The target was an antibiotic biosynthesis monooxygenase from Cupriavidus sp. SK-4, or possibly one domain of it. The site, approached by a nanobody (VHH), comprised a proline-containing loop, the strand that follows it and a neighbouring helical surface.

Target sequence: MGVNAMPGSGTVIMTTDLRIKENEEQAAIGILDALAASSRAEQGCVSYCYYRAKGDKATYFLLEKWEDKAAFARHRESAHLRSGLDALAALWELPPAFKAWIEA

Starting nanobody, numbered sequentially rather than by an antibody scheme: QVQLVESGGGLVQAGGSLRLSCAASGSVSSILAVGWYRQAPGKERELVAAIDFVLGNTYYADSVKGRFTISRDNAKNTVYLQMNSLKPEDTAVYYCAAVTSLGGRAYWGQGTQVTVSS

Computed backbone of the complex, before any changes:
Amino acid sequence: MGVNAMPGSGTVIMTTDLRIKENEEQAAIGILDALAASSRAEQGCVSYCYYRAKGDKATYFLLEKWEDKAAFARHRESAHLRSGLDALAALWELPPAFKAWIEA
Amino acid sequence: QVQLVESGGGLVQAGGSLRLSCAASGSVSSILAVGWYRQAPGKERELVAAIDFVLGNTYYADSVKGRFTISRDNAKNTVYLQMNSLKPEDTAVYYCAAVTSLGGRAYWGQGTQVTVSS
Repeated sequence: MGVNAMPGSGTVIMTTDLRIKENEEQAAIGILDALAASSRAEQGCVSYCYYRAKGDKATYFLLEKWEDKAAFARHRESAHLRSGLDALAALWELPPAFKAWIEA
Repeated sequence: QVQLVESGGGLVQAGGSLRLSCAASGSVSSILAVGWYRQAPGKERELVAAIDFVLGNTYYADSVKGRFTISRDNAKNTVYLQMNSLKPEDTAVYYCAAVTSLGGRAYWGQGTQVTVSS
């Protein structure tokens, strides 16, 4: 329809699969909660959510949306992401697996 | 689905260097991240370094930061671990593991022995 009839044409959609070490789940949740709160406050963050796998307390899924590549690039350079990743890295059972998506 | 083969291990004196290779075959386009792990006798396996294929981020355990470098040769479907300033404490079997878009568990190699003598 107009210029705004194409929502999401610059949108960045990322997912992350995480596997956390046994008995580190509560610590991981604390870090993820803080990271999500800080990320949602960034200019250009559309959404930032994470979920735990049903029946598996060690497996997590993050879904994040950013208005454009510039917003995602600023997020990648942020102090809260760097601090969050550093803290989480000590708790990973497996390295994070990232995937980029587009609207279907 | 994905097969991983480690190579490059061996015996080296403390202070020396080794480069490990993790060659991937099979459904290699499904690989999203590779981690190097090590396990010393009587110890739990630990993640030493990782590289994600999507964003290019690298991660290192505190015990190896500044000494080890993980890198990728996309054309050869191979991930490397450059290990410098090796210490006897680095002695272990080193494994690579791949996390894939297929979900489920990681795929593991069989491991390569690294022995650092003083």

At the outset, the binder's CDR2 lay against target residues including Phe72, Arg76, Trp92, Pro95 and Phe98. CDR1 and CDR3 met at the target's Ala97, CDR3 also covered its Leu94, and framework Tyr37 hydrogen-bonded to the backbone of its Glu93. All structures and outcomes here were computed, and none was measured experimentally.

## A33W in CDR1

A33W was flagged for a large predicted loss of affinity. The binder's Ala33 had only grazed the target's Pro95 and Pro96, and with tryptophan there the nanobody could not be placed reliably. The indole probably had no room against this rigid proline pair.

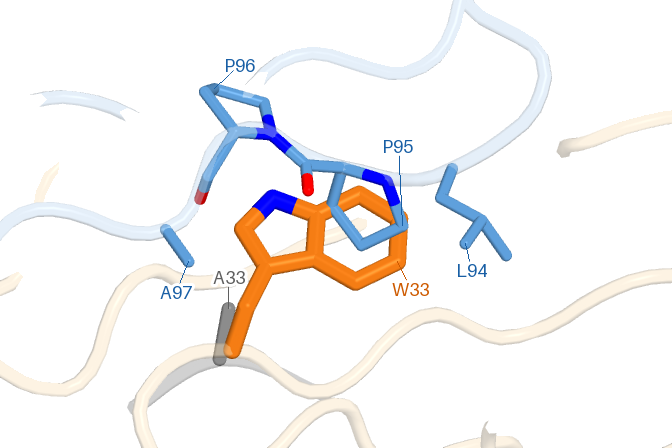
A33W laid onto the earlier pose, with the old side chain gray, the new one orange and target residues Leu94 to Ala97 blue. These views use one predicted model apiece and draw its polar contacts as dashes; the text counts only contacts that most of the models share.

## V99M in CDR3

Swapping in V99M left the nanobody a weaker predicted binder. Its Val99 had rested on the target's Ala97, and methionine reached Leu94 and Pro95 as well. Elsewhere, binder Tyr37 gained target Leu94, while binder Tyr59 lost target Pro96. The longer chain may have disturbed the fit around the loop, and valine stayed.

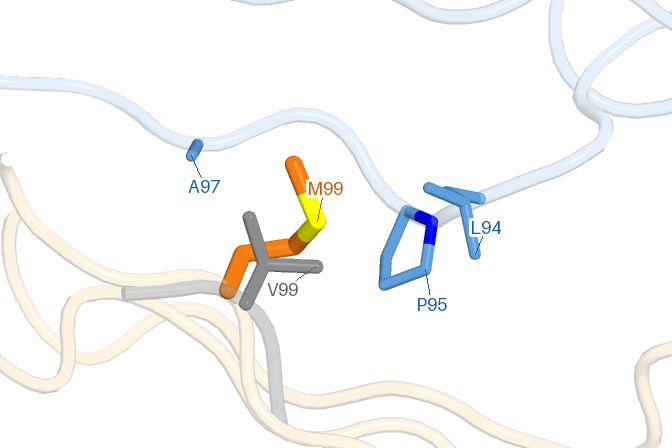
V99M beside the target's Leu94, Pro95 and Ala97.

## N57Y in CDR2

With N57Y, predicted affinity rose relative to the parent sequence. The binder's Asn57 had hydrogen-bonded to the target's Arg76; tyrosine gave that up and lay against the target's Leu85 and Phe98. Covering those hydrophobic side chains with a ring was probably worth more than a polar bond competing with water. The replacement was carried forward.

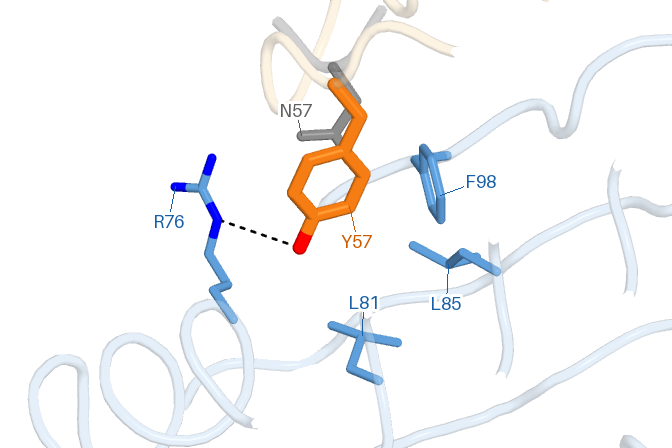
N57Y among the target's Arg76, Leu81, Leu85 and Phe98.

## A106I in CDR3

A106I amounted to a severe downgrade in modelled binding. Isoleucine touched the target's Leu94 just as alanine had, while the binder's Leu32 lost contact with the target's Lys99. These changes hardly explained so large a drop, though a beta-branched side chain may have been too bulky here.

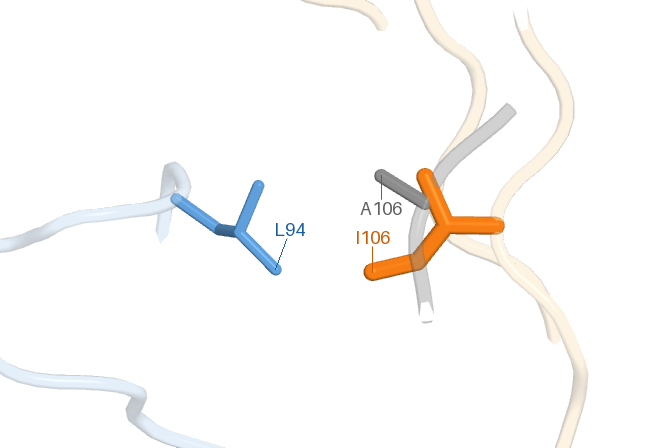
A106I next to the target's Leu94.

## A106G in CDR3

For A106G, predicted binding held steady. Glycine nearly let go of the target's Leu94, but the framework made new contacts: Trp108, Tyr37 and Leu47 met the target's Leu94, Pro95 and Ala89, respectively. These may have offset the missing methyl group, and the parent sequence kept alanine.

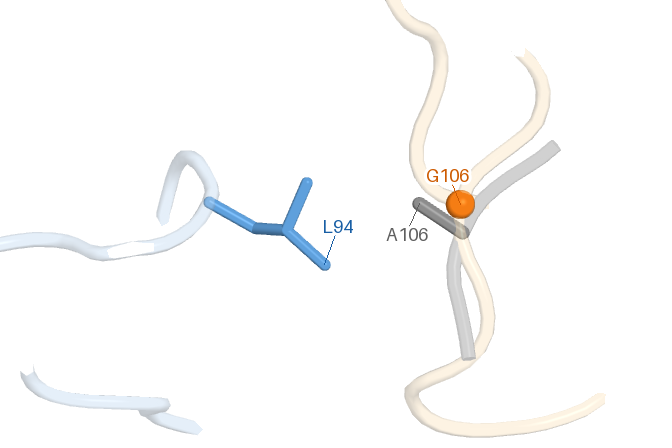
A106G next to the target's Leu94.

## Y59D in CDR2

Y59D, applied to the parent sequence, yielded a far looser predicted binder. The binder's Tyr59 had lain against the target's Leu85, Trp92 and Pro96, and the aspartate variant gave no dependable model of the complex. A short, charged side chain was presumably a poor substitute for a ring on so nonpolar a patch.

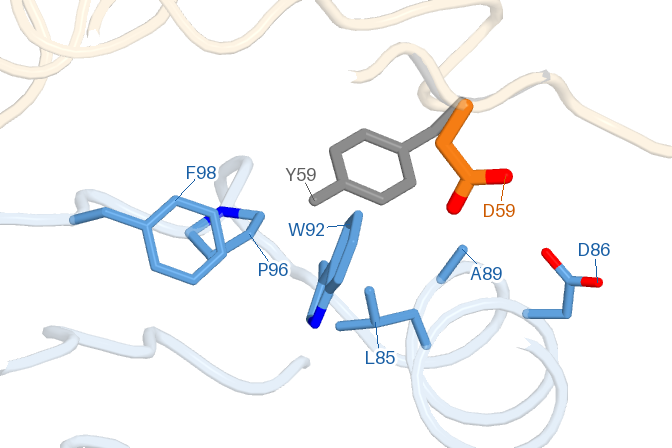
Y59D laid onto the earlier pose, near the target's Leu85, Asp86, Trp92 and Pro96.

## S101E in CDR3

S101E registered as making no real difference to predicted affinity. The binder's Ser101 had just brushed the target's Lys99, and glutamate brushed the target's Ala97 instead, forming no salt bridge with the lysine. Binder Leu32 and Leu55 lost contact with target Lys99 and Met14, respectively, and the variant was set aside.

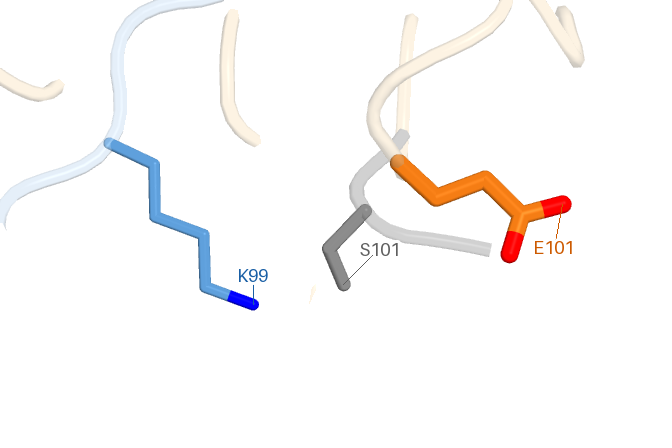
S101E near the target's Lys99.

## L32S in CDR1

Introducing L32S made the nanobody a stronger predicted binder. Leucine had touched the target's Ala97 and Lys99; serine kept Ala97 and hydrogen-bonded to the backbone of the target's Phe98. CDR3 gained contacts too: Ser101 met target Ala97, and Leu102 reached target Phe61 and made a backbone hydrogen bond to target Asp17. The smaller residue may have let both loops settle closer. Ser32 joined the parent sequence.

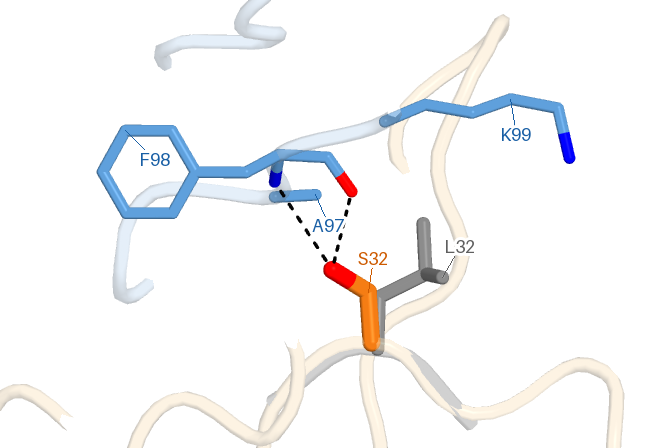
L32S along the target's Ala97, Phe98 and Lys99.

## S32D in CDR1

With S32D, computed affinity fell far below that of the new parent sequence. Aspartate still touched the target's Ala97 but lost the bond to its Phe98 backbone, and binder Leu102 left target Phe61. New contacts from binder Tyr57 to target Asp86 and from binder Tyr59 to target Ala89 did not compensate. Burying an unpaired carboxylate against the strand was the likely cost.

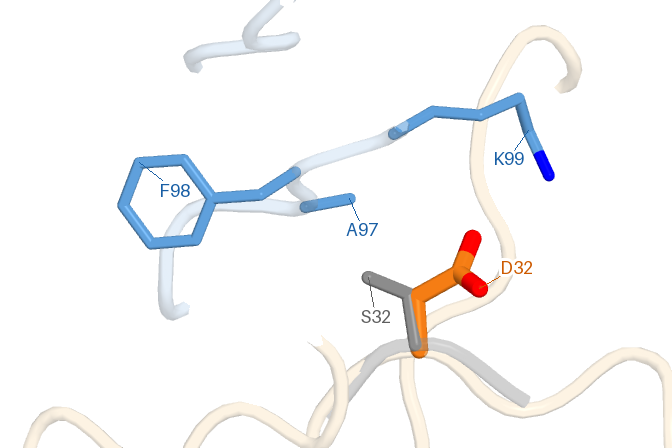
S32D along the target's Ala97, Phe98 and Lys99.

## L102P in CDR3

L102P counted as an upgrade to predicted binding. The binder's Leu102 had touched the target's Phe61, Lys99 and Trp101 and bonded through its backbone to the target's Asp17. Proline kept only Lys99, and binder Ser101 left target Ala97. However, the binder's Tyr57 gained the target's Arg82 and Trp92, plus a hydrogen bond to Asp86. Proline restricts the backbone, so it may have favored a CDR3 shape that seated the whole nanobody better. It was carried forward.

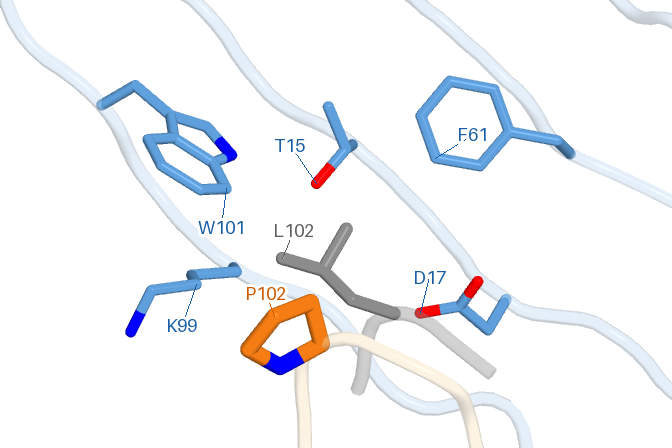
L102P among the target's Asp17, Phe61, Lys99 and Trp101.

## T58D in CDR2

For T58D, computed binding was essentially unchanged. Both side chains only skimmed the target's Arg82, so the added charge produced no salt bridge. Binder Ser101 gained a hydrogen bond to the target's Phe98 backbone, while binder Ser32 lost target Ala97. Threonine stayed.

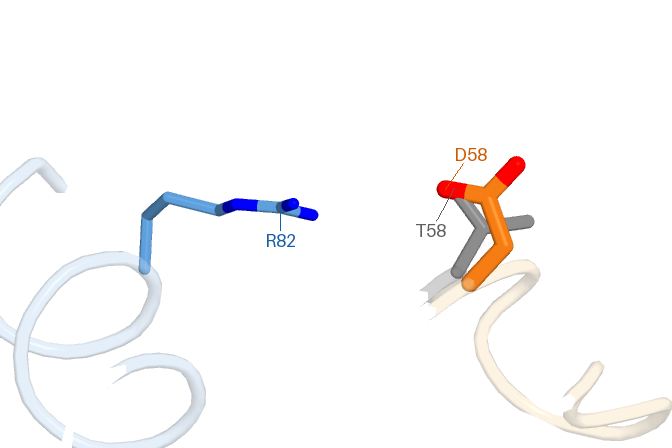
T58D near the target's Arg82.

## A33T in CDR1

A33T yielded a binder predicted to match the parent sequence. Threonine kept alanine's contact with the target's Pro95 and added a hydrogen bond to its Pro96 backbone. Binder Tyr37 and Leu47 also reached Pro95, and binder Val54 met target Met14, but binder Pro102 lost target Lys99. The position apparently had room for threonine, unlike tryptophan, but the replacement was not kept.

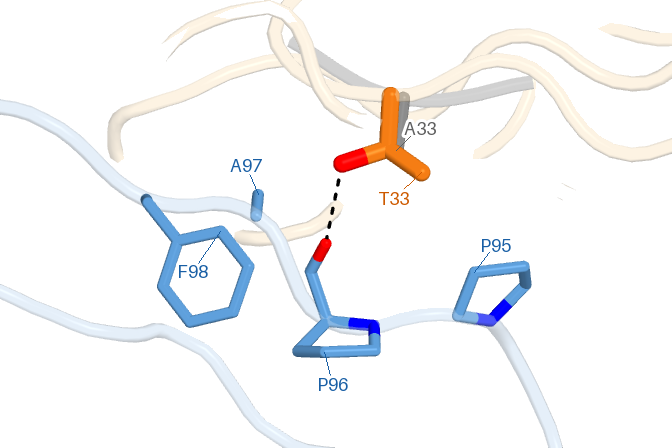
A33T beside target residues Pro95 to Phe98.

## Y57F in CDR2

Y57F came up as neutral for predicted affinity. The binder's Tyr57 had touched the target's Arg82, Leu85 and Trp92 and hydrogen-bonded to both the side chain and backbone of Asp86. Phenylalanine made neither bond and settled against the target's Leu81, Leu85 and Phe98. This suggested that the ring mattered more than the hydroxyl. Tyrosine remained in the parent sequence.

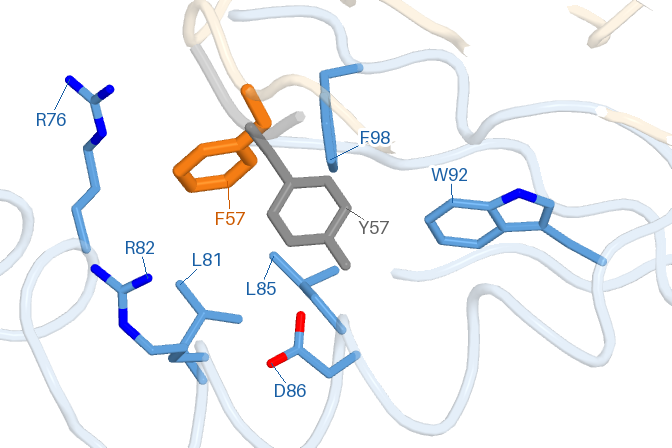
Y57F among the target's Leu81, Arg82, Leu85, Asp86, Trp92 and Phe98.

## S32V in CDR1

Swapping in S32V gave a weaker binder in the prediction. Valine touched the target's Ala97 as serine did, but binder Tyr57 lost target Arg82 and binder Pro102 lost target Lys99. Serine's earlier hydrogen bond was already absent from the parent's model, so added bulk seemed a likelier cause than the missing hydroxyl.

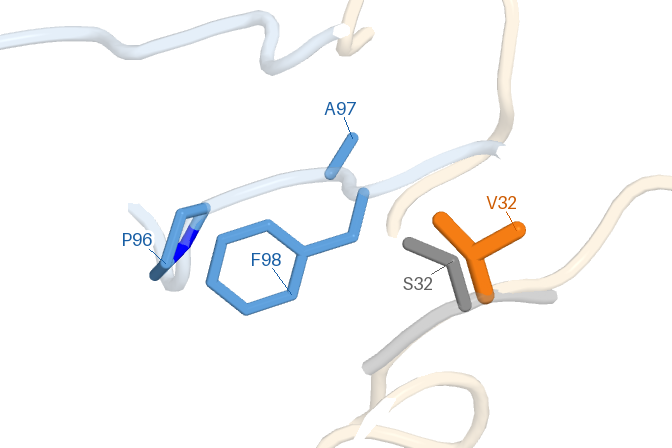
S32V beside the target's Pro96, Ala97 and Phe98.

## L55M in CDR2

With L55M, expected affinity was neither raised nor lowered. Methionine reproduced leucine's contacts with the target's Phe72, Arg76 and Phe98, including the hydrogen bond from its own backbone to Arg76. Either hydrophobic chain seemed to fill this spot adequately, and leucine was retained.

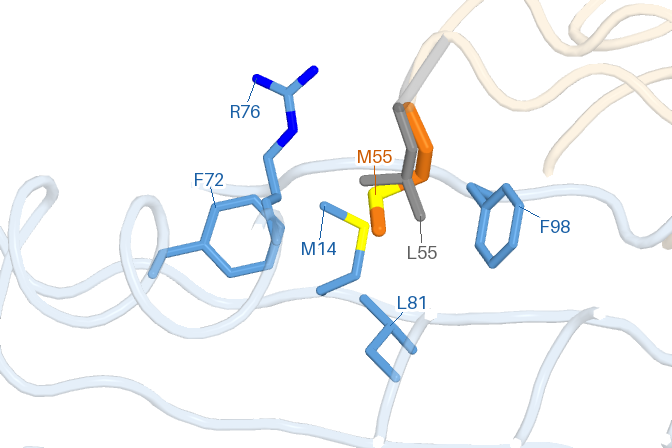
L55M among the target's Met14, Phe72, Arg76 and Phe98.

## G104Y in CDR3

G104Y proved a neutral replacement for modelled binding. Where glycine had scarcely reached the target, tyrosine spread across its Asp17, Leu18, Arg19, Leu94 and Ala97 and hydrogen-bonded to the backbones of its Arg19 and Pro95. The binder's Gly103, however, lost its backbone bond to Asp17. That loss, perhaps with the loss of glycine's flexibility, may have cancelled the gains, and glycine stayed.

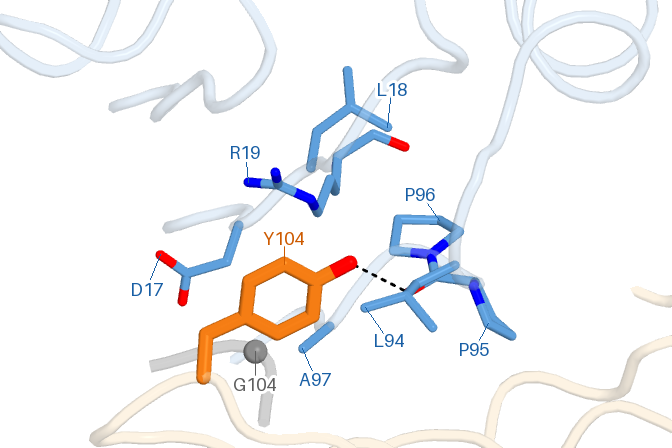
G104Y between target residues Asp17 to Arg19 and Leu94 to Ala97.

## S32Y in CDR1

For S32Y, predicted binding was much lower. Tyrosine extended serine's contact with the target's Ala97 to Phe98 and Lys99, and hydrogen-bonded to the lysine. Across the interface, though, the binder's Tyr57 traded the target's Arg82, Asp86 and Trp92 for Phe98. The large ring may have levered CDR2 away from the helix, consistent with leucine and valine also faring worse than serine.

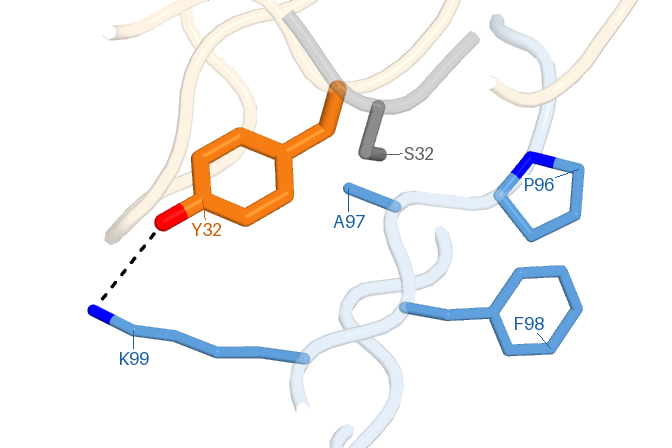
S32Y along target residues Pro96 to Lys99.

## G35R in CDR1

G35R produced a much looser binder in the calculation. Glycine had lain at the fringe of the target's Pro95; arginine hydrogen-bonded to that residue's backbone, but the nanobody shifted. Despite some new packing, binder Tyr37 lost its bond to target Glu93, and binder Leu55 its bond to target Arg76. There was probably no space for arginine in the original arrangement.

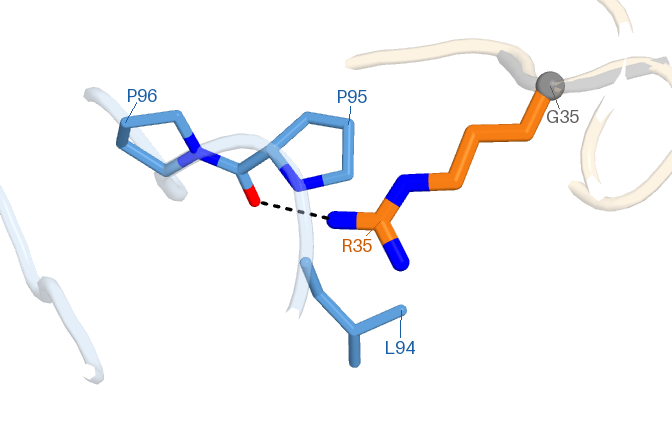
G35R with the old binder laid onto the new pose, beside the target's Leu94, Pro95 and Pro96.

## G56D in CDR2

G56D registered no appreciable change in predicted affinity. Glycine had hardly met the target's Arg76, whereas aspartate formed a salt bridge with it. CDR3 gained contacts with the target's Ala97 and Phe98, but binder Ser32, Tyr59 and Pro102 lost target Ala97, Trp92 and Lys99, respectively. The ion pair may have only repaid the cost of shedding water, and it was not carried forward.

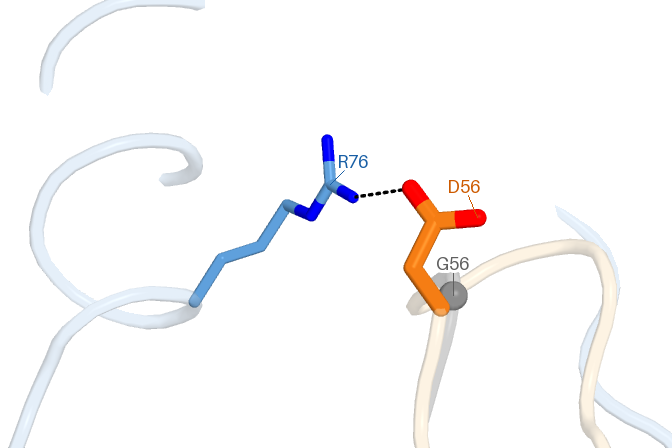
G56D next to the target's Arg76.

## The resulting design and what the target favored

The best design carried N57Y, L32S and L102P. It was predicted to bind far better than the starting nanobody, with a confidently modelled interface.

Final sequence: QVQLVESGGGLVQAGGSLRLSCAASGSVSSISAVGWYRQAPGKERELVAAIDFVLGYTYYADSVKGRFTISRDNAKNTVYLQMNSLKPEDTAVYYCAAVTSPGGRAYWGQGTQVTVSS

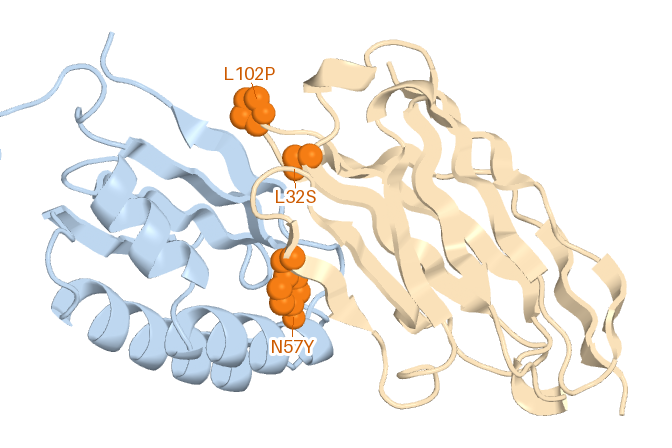
The whole final complex, with the target pale blue, the binder pale orange and the side chains that differ from the start as orange spheres.

The predictions favored a hydrophobic, aromatic CDR2. Binder position 55 took leucine or methionine against the target's Phe72, Arg76 and Phe98. Position 57 did best with a ring, tyrosine or phenylalanine, on the target's Leu85. Binder Tyr59 covered the target's Ala89 and Trp92, and aspartate could not stand in for it.

Facing the target's Leu94 to Phe98 stretch, the predictions favored compact binder residues: serine at 32, alanine or threonine at 33, glycine at 35, valine rather than methionine at 99, and alanine or glycine at 106. Proline was preferred to leucine at binder position 102, beside the target's Lys99. In the final model, hydrogen bonds from binder Tyr37 and the backbones of Leu55 and Gly103 reached the target's Glu93, Arg76 and Asp17, respectively.

The calculations argued against bulk at binder positions 32, 33, 35 and 106, and against aspartate at 32 or 59. Acidic residues at 56, 58 and 101 brought no predicted benefit, nor did tyrosine at 104. Extra contacts at a replaced residue were a poor guide on their own, since they often came with losses elsewhere in the interface.